# Substitutions in an antibody Fv against a DUF2492 family protein

The target was a DUF2492 family protein, possibly a single domain of it: MSSIHGHEVLQMMLASGESFTTEQLISTIEARFGSAARFHTCSAENMTASMLVQFLSERGKFIPHDTGFTTSASKICQH

Its site comprised two helical stretches and neighbouring loops. The starting binder was an antibody Fv: VH: QVQLVQSGAEVKKPGASVKVSCKAFGYTFTSHVIHWVRQAPGQGLEWVGWINPRSGRTNYAQKFQGRVTMTRDTSISTAYMELSRLRSDDTAVYYCARLPPPYLALDIWGQGTMVTVSS VL: DIQMTQSPSSVSASVGDRVTIACRASESVSSDLNWYQQRPGKAPQLLIYAASSLQSGVPSRFSGSGSGTDFTLTINSLQPEDFATYYCQQVRYLPFTFGGGTKLEIK

Predicted complex (target, then binder):
Amino acid sequence: MSSIHGHEVLQMMLASGESFTTEQLISTIEARFGSAARFHTCSAENMTASMLVQFLSERGKFIPHDTGFTTSASKICQH
Amino acid sequence: QVQLVQSGAEVKKPGASVKVSCKAFGYTFTSHVIHWVRQAPGQGLEWVGWINPRSGRTNYAQKFQGRVTMTRDTSISTAYMELSRLRSDDTAVYYCARLPPPYLALDIWGQGTMVTVSS
Amino acid sequence: DIQMTQSPSSVSASVGDRVTIACRASESVSSDLNWYQQRPGKAPQLLIYAASSLQSGVPSRFSGSGSGTDFTLTINSLQPEDFATYYCQQVRYLPFTFGGGTKLEIK
């Protein structure tokens, strides 16, 4: 099973129009990609969904909104 | 039973506004984004935009920016789309539909509202 | 904006036939591709999501395949109720865009 790039998660968030809590986002990622899926970025690999969400949060990829967070197209283009 | 029920047909003159309603039944209204799609007579489907009923956030196709306003009233589980400065080429059936994650598909559609703009 | 091109624009077929409808995206949409059926005078109904996943309640004679830019809807053993127009839709990038539709006429 190939690793899934973190851009896929950011793009899903942007297209959905939803705002997510951490728990909701992890659940959604696992429902879409499978609980056994692994994720990578340009600088990290072999992450679970939970690890990816933390990684993206630490890199400033999320924008606070409502009771959770969203992302934006400009965040997807950043490295 | 999950369904979306829309307001009735409208006939408008150019320059007027129309407000179409979309009432949700059988699910938690605030749990899913509502999309609006239109279809001119004999034509294909065109995406207008979405509203997140929890937050009230919206996203509009650029073509409609400045003329469309999407709102909702969560107390009656109803979404609205208002289109202003109507032109004859706004004549179409307007649909609301919900889009649940994780698979981003318009799984439940309203029955459609015909809006006719004629001089 | 992602351009979605459907072919053919119309097709005439007999009950029991196999029909294949194509949809091409102007750039990759991964598997974020849906198929809808619209019967005359009715709202569209979801058939296929995520390129190949069958929506609940949709007959198994419908199937979807493809990823990236090239996608196919197949109807096996065409039935009289399958007379409709079929639309693909990409849901990867806003604005979401639809194909121009394929009208299926049953002889």
């Amino acid at each position: 099973m190939s690793s899934i790039h973190g851009h896929e998660v950011l793009q899903m968030m942007l297209a959905s129009g939803e705002s997510f809590t951490t728990e909701q986002l992890i659940s959604t990622i696992e429902a879409r990609f499978g609980s056994a899926a692994r994720f990578h970025t340009c600088s990290a690999e072999n992450m679970t969904a939970s690890m990816l969400v933390q990684f993206l949060s630490e890199r400033g990829k999320f924008i606070p909104h409502d009771t959770g967070f969203t992302t934006s197209a400009s965040k997807i283009c950043q490295h | 039973q999950v369904q979306l029920v829309q307001s009735g047909a409208e006939v408008k003159k150019p320059g007027a506004s129309v407000k179409v309603s979309c009432k949700a039944f059988g699910y938690t209204f605030t749990s899913h984004v509502i999309h609006w799609v239109r279809q001119a007579p004999g034509q294909g489907l065109e995406w207008v935009g979405w509203i997140n009923p929890r937050s009230g956030r919206t996203n509009y196709a650029q073509k409609f920016q400045g003329r469309v306003t999407m709102t909702r009233d969560t107390s009656i589980s109803t979404a609205y789309m208002e289109l202003s400065r109507l032109r004859s080429d706004d004549t179409a059936v307007y649909y609301c539909a919900r889009l649940p994650p994780p698979y981003l598909a318009l799984d439940i559609w309203g029955q459609g509202t015909m809006v006719t703009v004629s001089s | 904006d992602i351009q979605m091109t459907q072919s053919p624009s119309s097709v005439s077929a007999s009950v029991g036939d196999r029909v294949t409808i194509a949809c091409r995206a102007s750039e990759s949409v991964s598997s974020d591709l849906n198929w809808y059926q619209q019967r005359p005078g009715k709202a569209p109904q979801l058939l296929i999501y995520a390129a190949s996943s069958l929506q609940s309640g949709v007959p198994s004679r419908f199937s979807g395949s493809g990823s990236g830019t090239d996608f196919t809807l197949t109807i096996n053993s065409l039935q009289p109720e399958d007379f409709a127009t079929y639309y693909c839709q990409q849901v990867r990038y806003l604005p979401f865009t639809f194909g121009g539709g394929t009208k299926l006429e049953i002889k």

Numbering is sequential along each chain; binder residues are marked VH or VL. All structures and binding outcomes were computed predictions, not measurements.

Initially, VH CDR-H2 met the target loop at G17, while CDR-H3 covered target A15, S16, A31 and R32. VL contacted target Q11 and A15 and formed salt bridges with target E8 and R32. Each mutant was made from, and compared with, the best design so far, called the baseline.

## VH R54->K

This substitution was flagged as a possible affinity gain. The CDR-H2 arginine had no steady target contact, whereas lysine rested against target T67. Both are positive, so the slimmer side chain may simply have fitted better. It was carried forward.

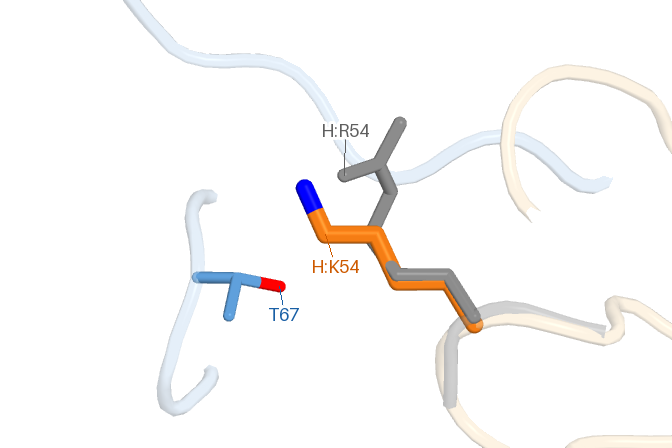
VH R54->K beside target T67, with the old side chain gray, the new one orange and target residues blue. In every panel, a dashed line is a polar contact in that particular model; only those that persist from model to model count as bonds in the text.

## VH P102->K

With VH P102->K in place, predicted binding fell sharply. This CDR-H3 proline had lain against target A31 and R32, hydrogen bonding to the latter through its backbone. The mutant could not be placed reliably, perhaps because lysine loosened the loop and brought positive charge near target R32.

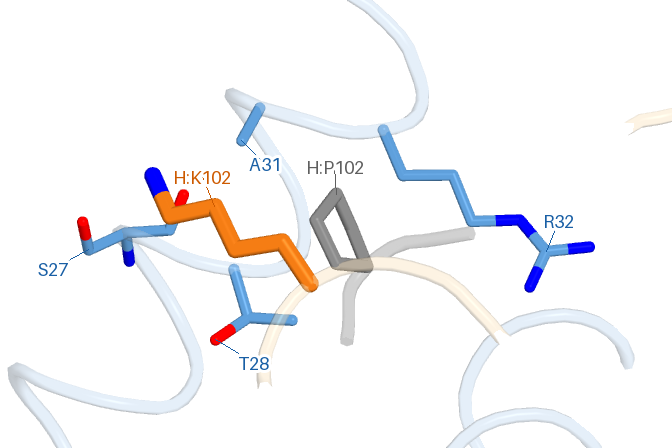
VH P102->K overlaid on the earlier pose, near target S27, T28, A31 and R32.

## VL Y93->N

Next to the baseline, this mutant was predicted to bind far worse. The CDR-L3 tyrosine had leaned on target Q11, and asparagine gave no dependable binding arrangement. A small amide probably could not replace the ring's broad surface.

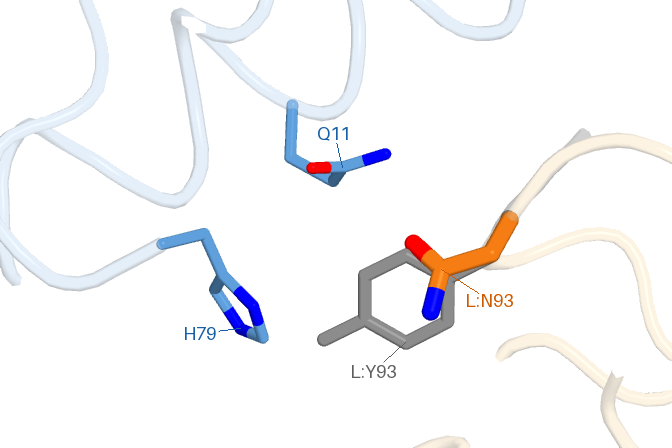
VL Y93->N overlaid on the earlier pose, near target Q11 and H79.

## VL Y93->G

Judged against the baseline, VL Y93->G greatly diminished modelled binding. Glycine removed the side chain that had met target Q11, and the complex was again uncertain. Both replacements suggested that this position needed tyrosine's bulk.

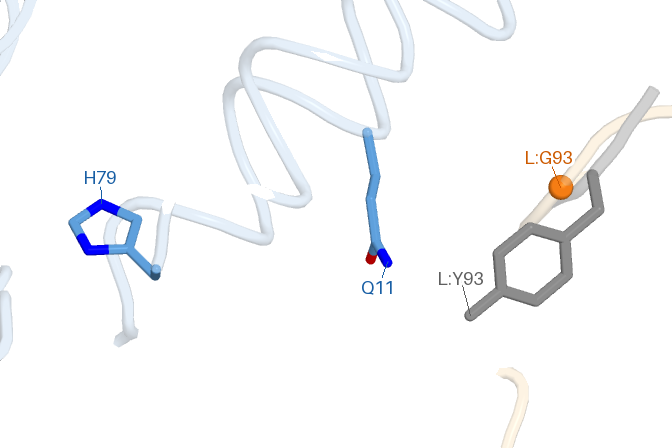
VL Y93->G with target Q11 and H79.

## VH L104->Y and VL L94->M

This mutant was expected to bind much less tightly than the baseline. VH L104 in CDR-H3 had covered target A15 and S16, while VL L94 in CDR-L3 had grazed target L14 and A15. No reliable complex emerged. Crowding against the helix was plausible, but neither substitution was tested alone.

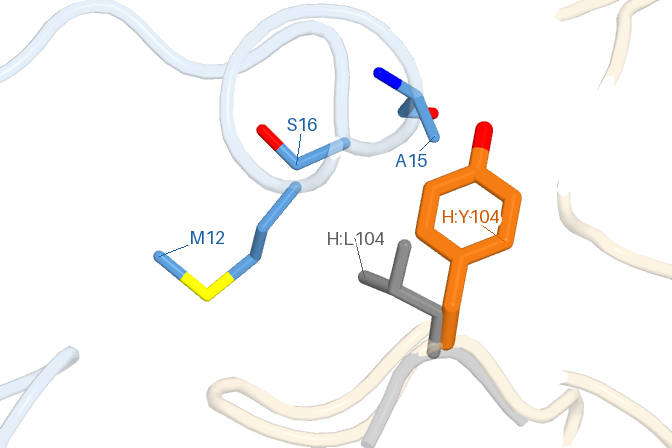
VH L104->Y overlaid on the earlier pose, near target M12, A15 and S16.

## VL D32->R

The prediction flagged a large possible affinity loss. The CDR-L1 aspartate had formed a salt bridge with target R32. Reversing its charge presumably turned attraction into repulsion, although the mutant's geometry remained unresolved.

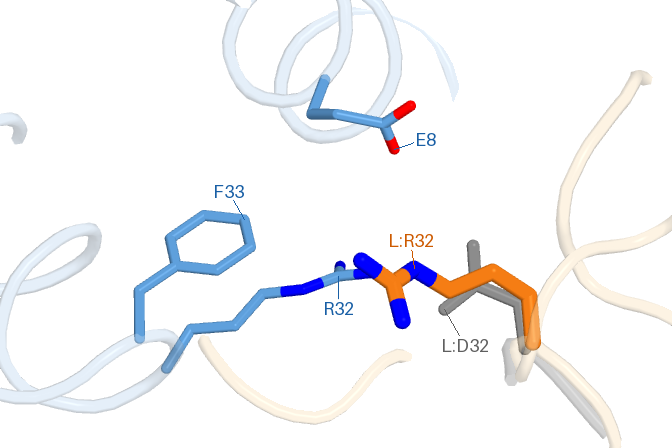
VL D32->R overlaid on the earlier pose, near target E8, R32 and F33.

## VH W50->S and VL L94->F

With both in place, computed binding fell steeply, leaving no trustworthy pose. Serine removed the CDR-H2 ring that had covered target G17, while phenylalanine added bulk near target L14 and A15. Either could have been responsible.

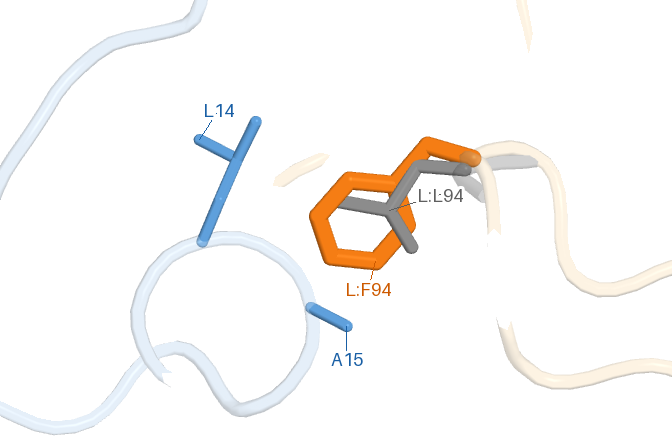
VL L94->F overlaid on the earlier pose, near target L14 and A15.

## VH N52->M

Compared with the baseline, this mutant bound far worse in the prediction. The CDR-H2 asparagine had hydrogen bonded to the backbone of target G17. Methionine's side chain cannot supply that bond, which may explain why no convincing complex formed.

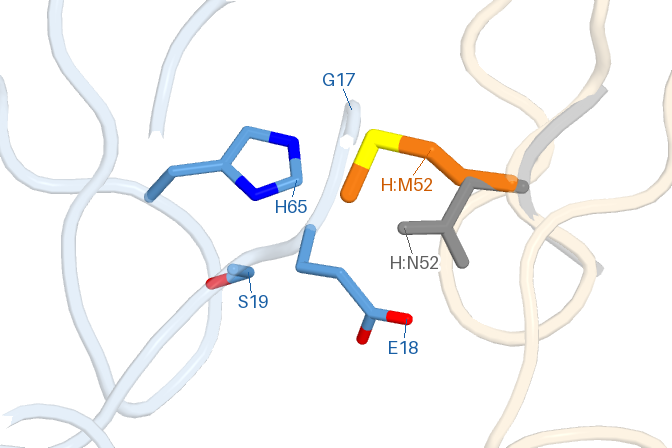
VH N52->M with target G17, E18, S19 and H65.

## VH W50->Y and VH S55->D

Judged against the baseline, this CDR-H2 pair improved predicted binding. Tyrosine preserved the ring contact with target G17 and added a hydrogen bond to the backbone of target L14. VH position 55 had no steady contact before or after.

Elsewhere, VH R57 gained a hydrogen bond to the target G17 backbone and contact with target T70, and VH L99 met target S16. VH V33 lost its packing with target E18, as did VH P102 with target A31 and R32. Tyrosine offered the more visible explanation, but its contribution was not isolated. Both substitutions joined the baseline.

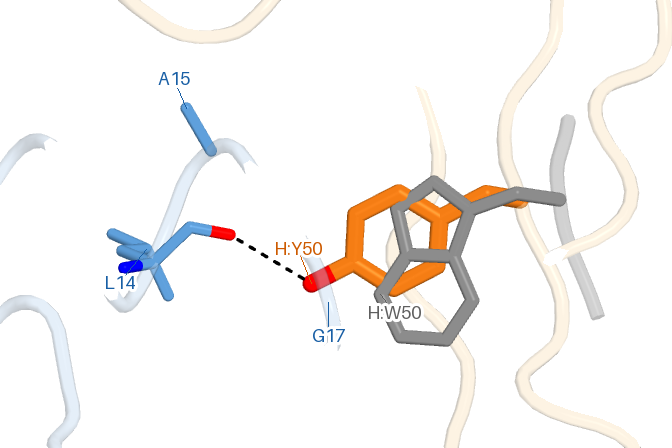
VH W50->Y with target L14, A15 and G17.

## VH N52->K

This mutant was expected to bind less tightly than the baseline. Lysine traded the hydrogen bond to the target G17 backbone for a salt bridge with target E18, and VH D55 gained packing and a hydrogen bond with target H65. These additions apparently did not compensate for losing a short, well-placed amide.

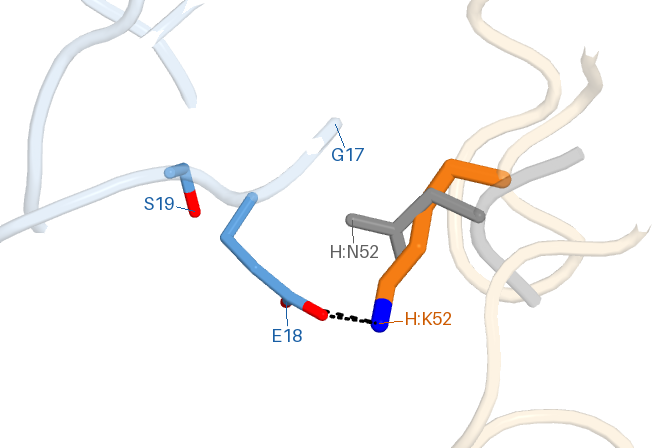
VH N52->K with target G17, E18 and S19.

## VH T58->I

This substitution was flagged as possibly neutral for predicted affinity. Neither threonine nor isoleucine at this CDR-H2 position engaged the target steadily. The baseline kept threonine.

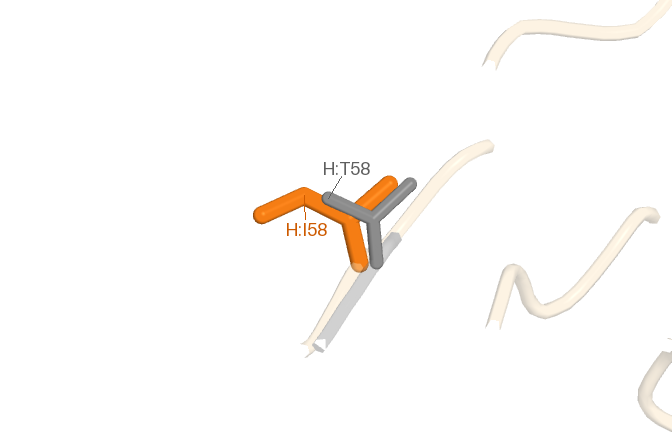
VH T58->I, with no target residue close enough to draw.

## VH N52->T and VL L94->W

With this pair in place, modelled binding dropped greatly, and the pose became uncertain. VH N52 had bonded to the target G17 backbone, and VL L94 by now sat against target L14 and A15. Threonine may have fallen short, or tryptophan may have crowded the helix; the effects could not be separated.

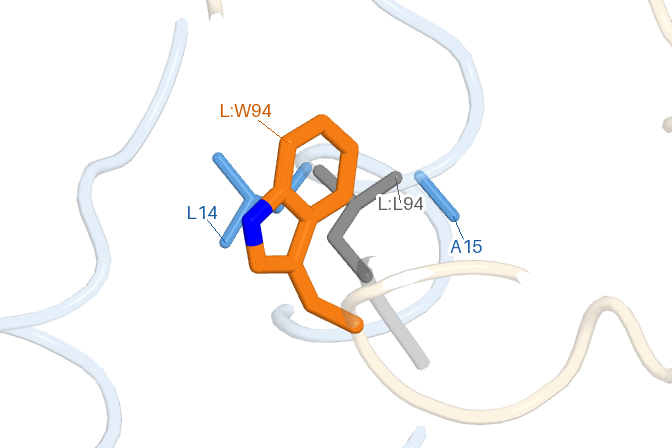
VL L94->W overlaid on the earlier pose, near target L14 and A15.

## VH P101->V and VL D32->N

Next to the baseline, this mutant was predicted to bind far better. In CDR-H3, proline had only brushed target E18, whereas valine settled against target T28. VL N32 replaced the salt bridge to target R32 with a hydrogen bond, so a negative charge there appeared dispensable.

VH K54 gained a salt bridge with target E18 and a hydrogen bond to the target S19 backbone, and VH V33 regained target E18. A close approach of like charges between VL R92 and target R32 disappeared. So did the VH Y50 bond to target L14 and the VH R57 contact with target T70. The Fv seemed to have reseated, though neither substitution could be credited alone. Both were carried forward.

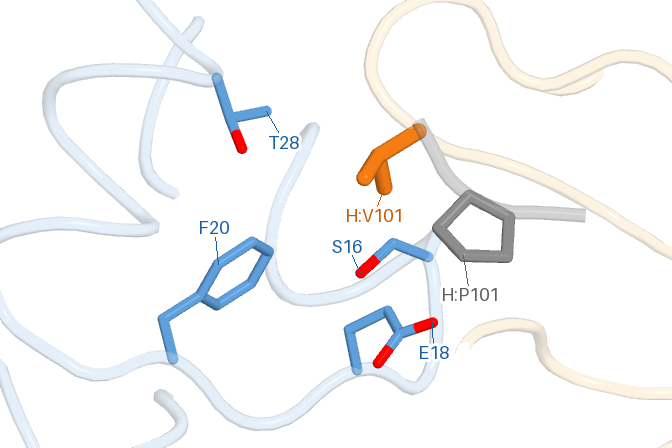
VH P101->V with target S16, E18, F20 and T28.

## VH L99->N

Against the new baseline, VH L99->N greatly diminished computed binding. The CDR-H3 leucine had rested on target S16; asparagine merely skimmed target E18. VH K54 lost its bonds to target E18 and S19, and VH V101 left target T28. Leucine's nonpolar bulk probably supported the surrounding interface.

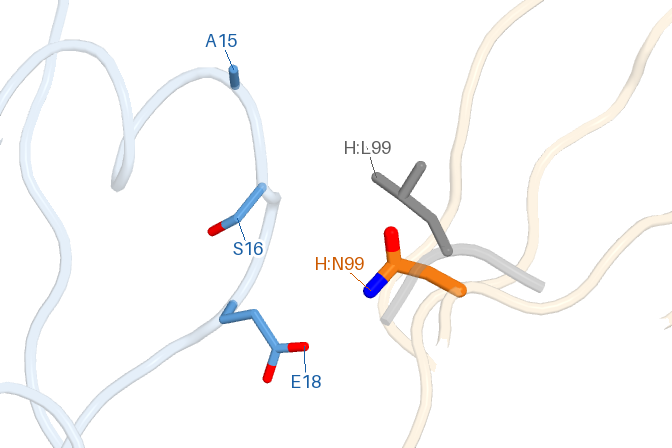
VH L99->N with target A15, S16 and E18.

## VH V101->P and VH L104->F

This mutant was expected to bind less tightly than the baseline. The restored proline met target E18 instead of T28. Phenylalanine kept target A15 and S16 and also reached M12 and R32. VH Y50 and VH R57 recovered target L14 and T70, respectively, and the VL V91 backbone bonded to target R32.

However, VH K54 lost its bonds to target E18 and S19, and VH L99 lost target S16. Those interactions seemed to outweigh the additions, though the responsible substitution was unclear.

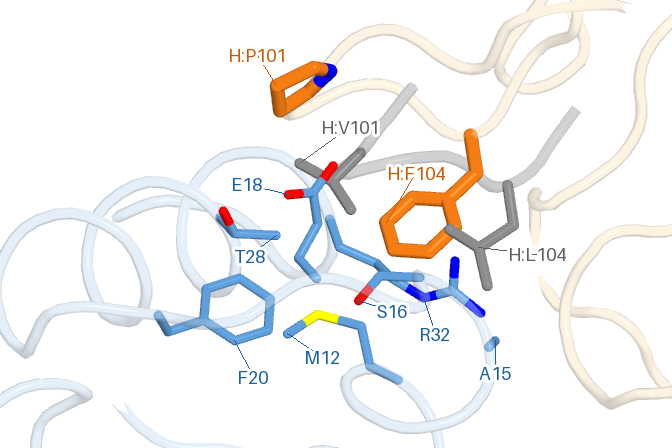
VH L104->F and VH V101->P with target M12, A15, S16, E18, F20, T28 and R32.

## VL S53->N

The prediction flagged this substitution as possibly leaving affinity unchanged. Neither side chain at this CDR-L2 position made steady target contact, and serine was retained.

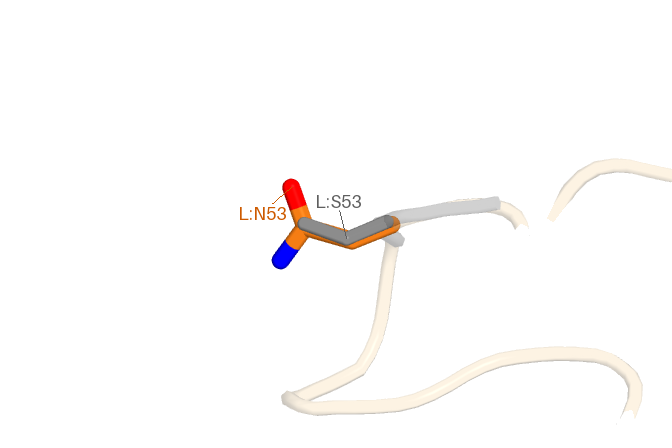
VL S53->N, with no target residue close enough to draw.

## The final design and what the predictions favored

The best design combined VH W50->Y, R54->K, S55->D and P101->V with VL D32->N. Its interface was modelled confidently, and its predicted binding was far better than at the start.

Final sequence: VH: QVQLVQSGAEVKKPGASVKVSCKAFGYTFTSHVIHWVRQAPGQGLEWVGYINPKDGRTNYAQKFQGRVTMTRDTSISTAYMELSRLRSDDTAVYYCARLPVPYLALDIWGQGTMVTVSS VL: DIQMTQSPSSVSASVGDRVTIACRASESVSSNLNWYQQRPGKAPQLLIYAASSLQSGVPSRFSGSGSGTDFTLTINSLQPEDFATYYCQQVRYLPFTFGGGTKLEIK

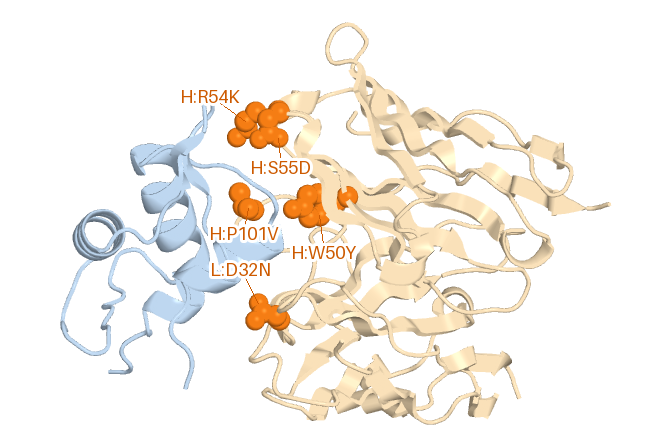
The final complex, with the target pale blue, the binder pale orange and side chains differing from the start as orange spheres.

Around the target loop at G17, the predictions favored an aromatic ring at VH 50, asparagine at VH 52 for backbone hydrogen bonding, and lysine at VH 54 reaching target E18 and S19. Along the helix bearing target Q11, A15 and S16, they favored tyrosine at VL 93 and leucines at VH 99, VH 104 and VL 94, with VL R92 pairing with target E8. Near target T28 and R32, they favored compact valine and proline at VH 101 and 102, with VH Y103 and a neutral amide at VL 32 supplying hydrogen bonds.

They disfavored new positive charge near target R32, small residues at VL 93, asparagine at VH 99 and long side chains at VH 52. Aromatic replacements at VH 104 or VL 94 also fared poorly, although that evidence, like the preferences at VH 50 and VH 101 and for the VL 32 amide, came only from paired substitutions.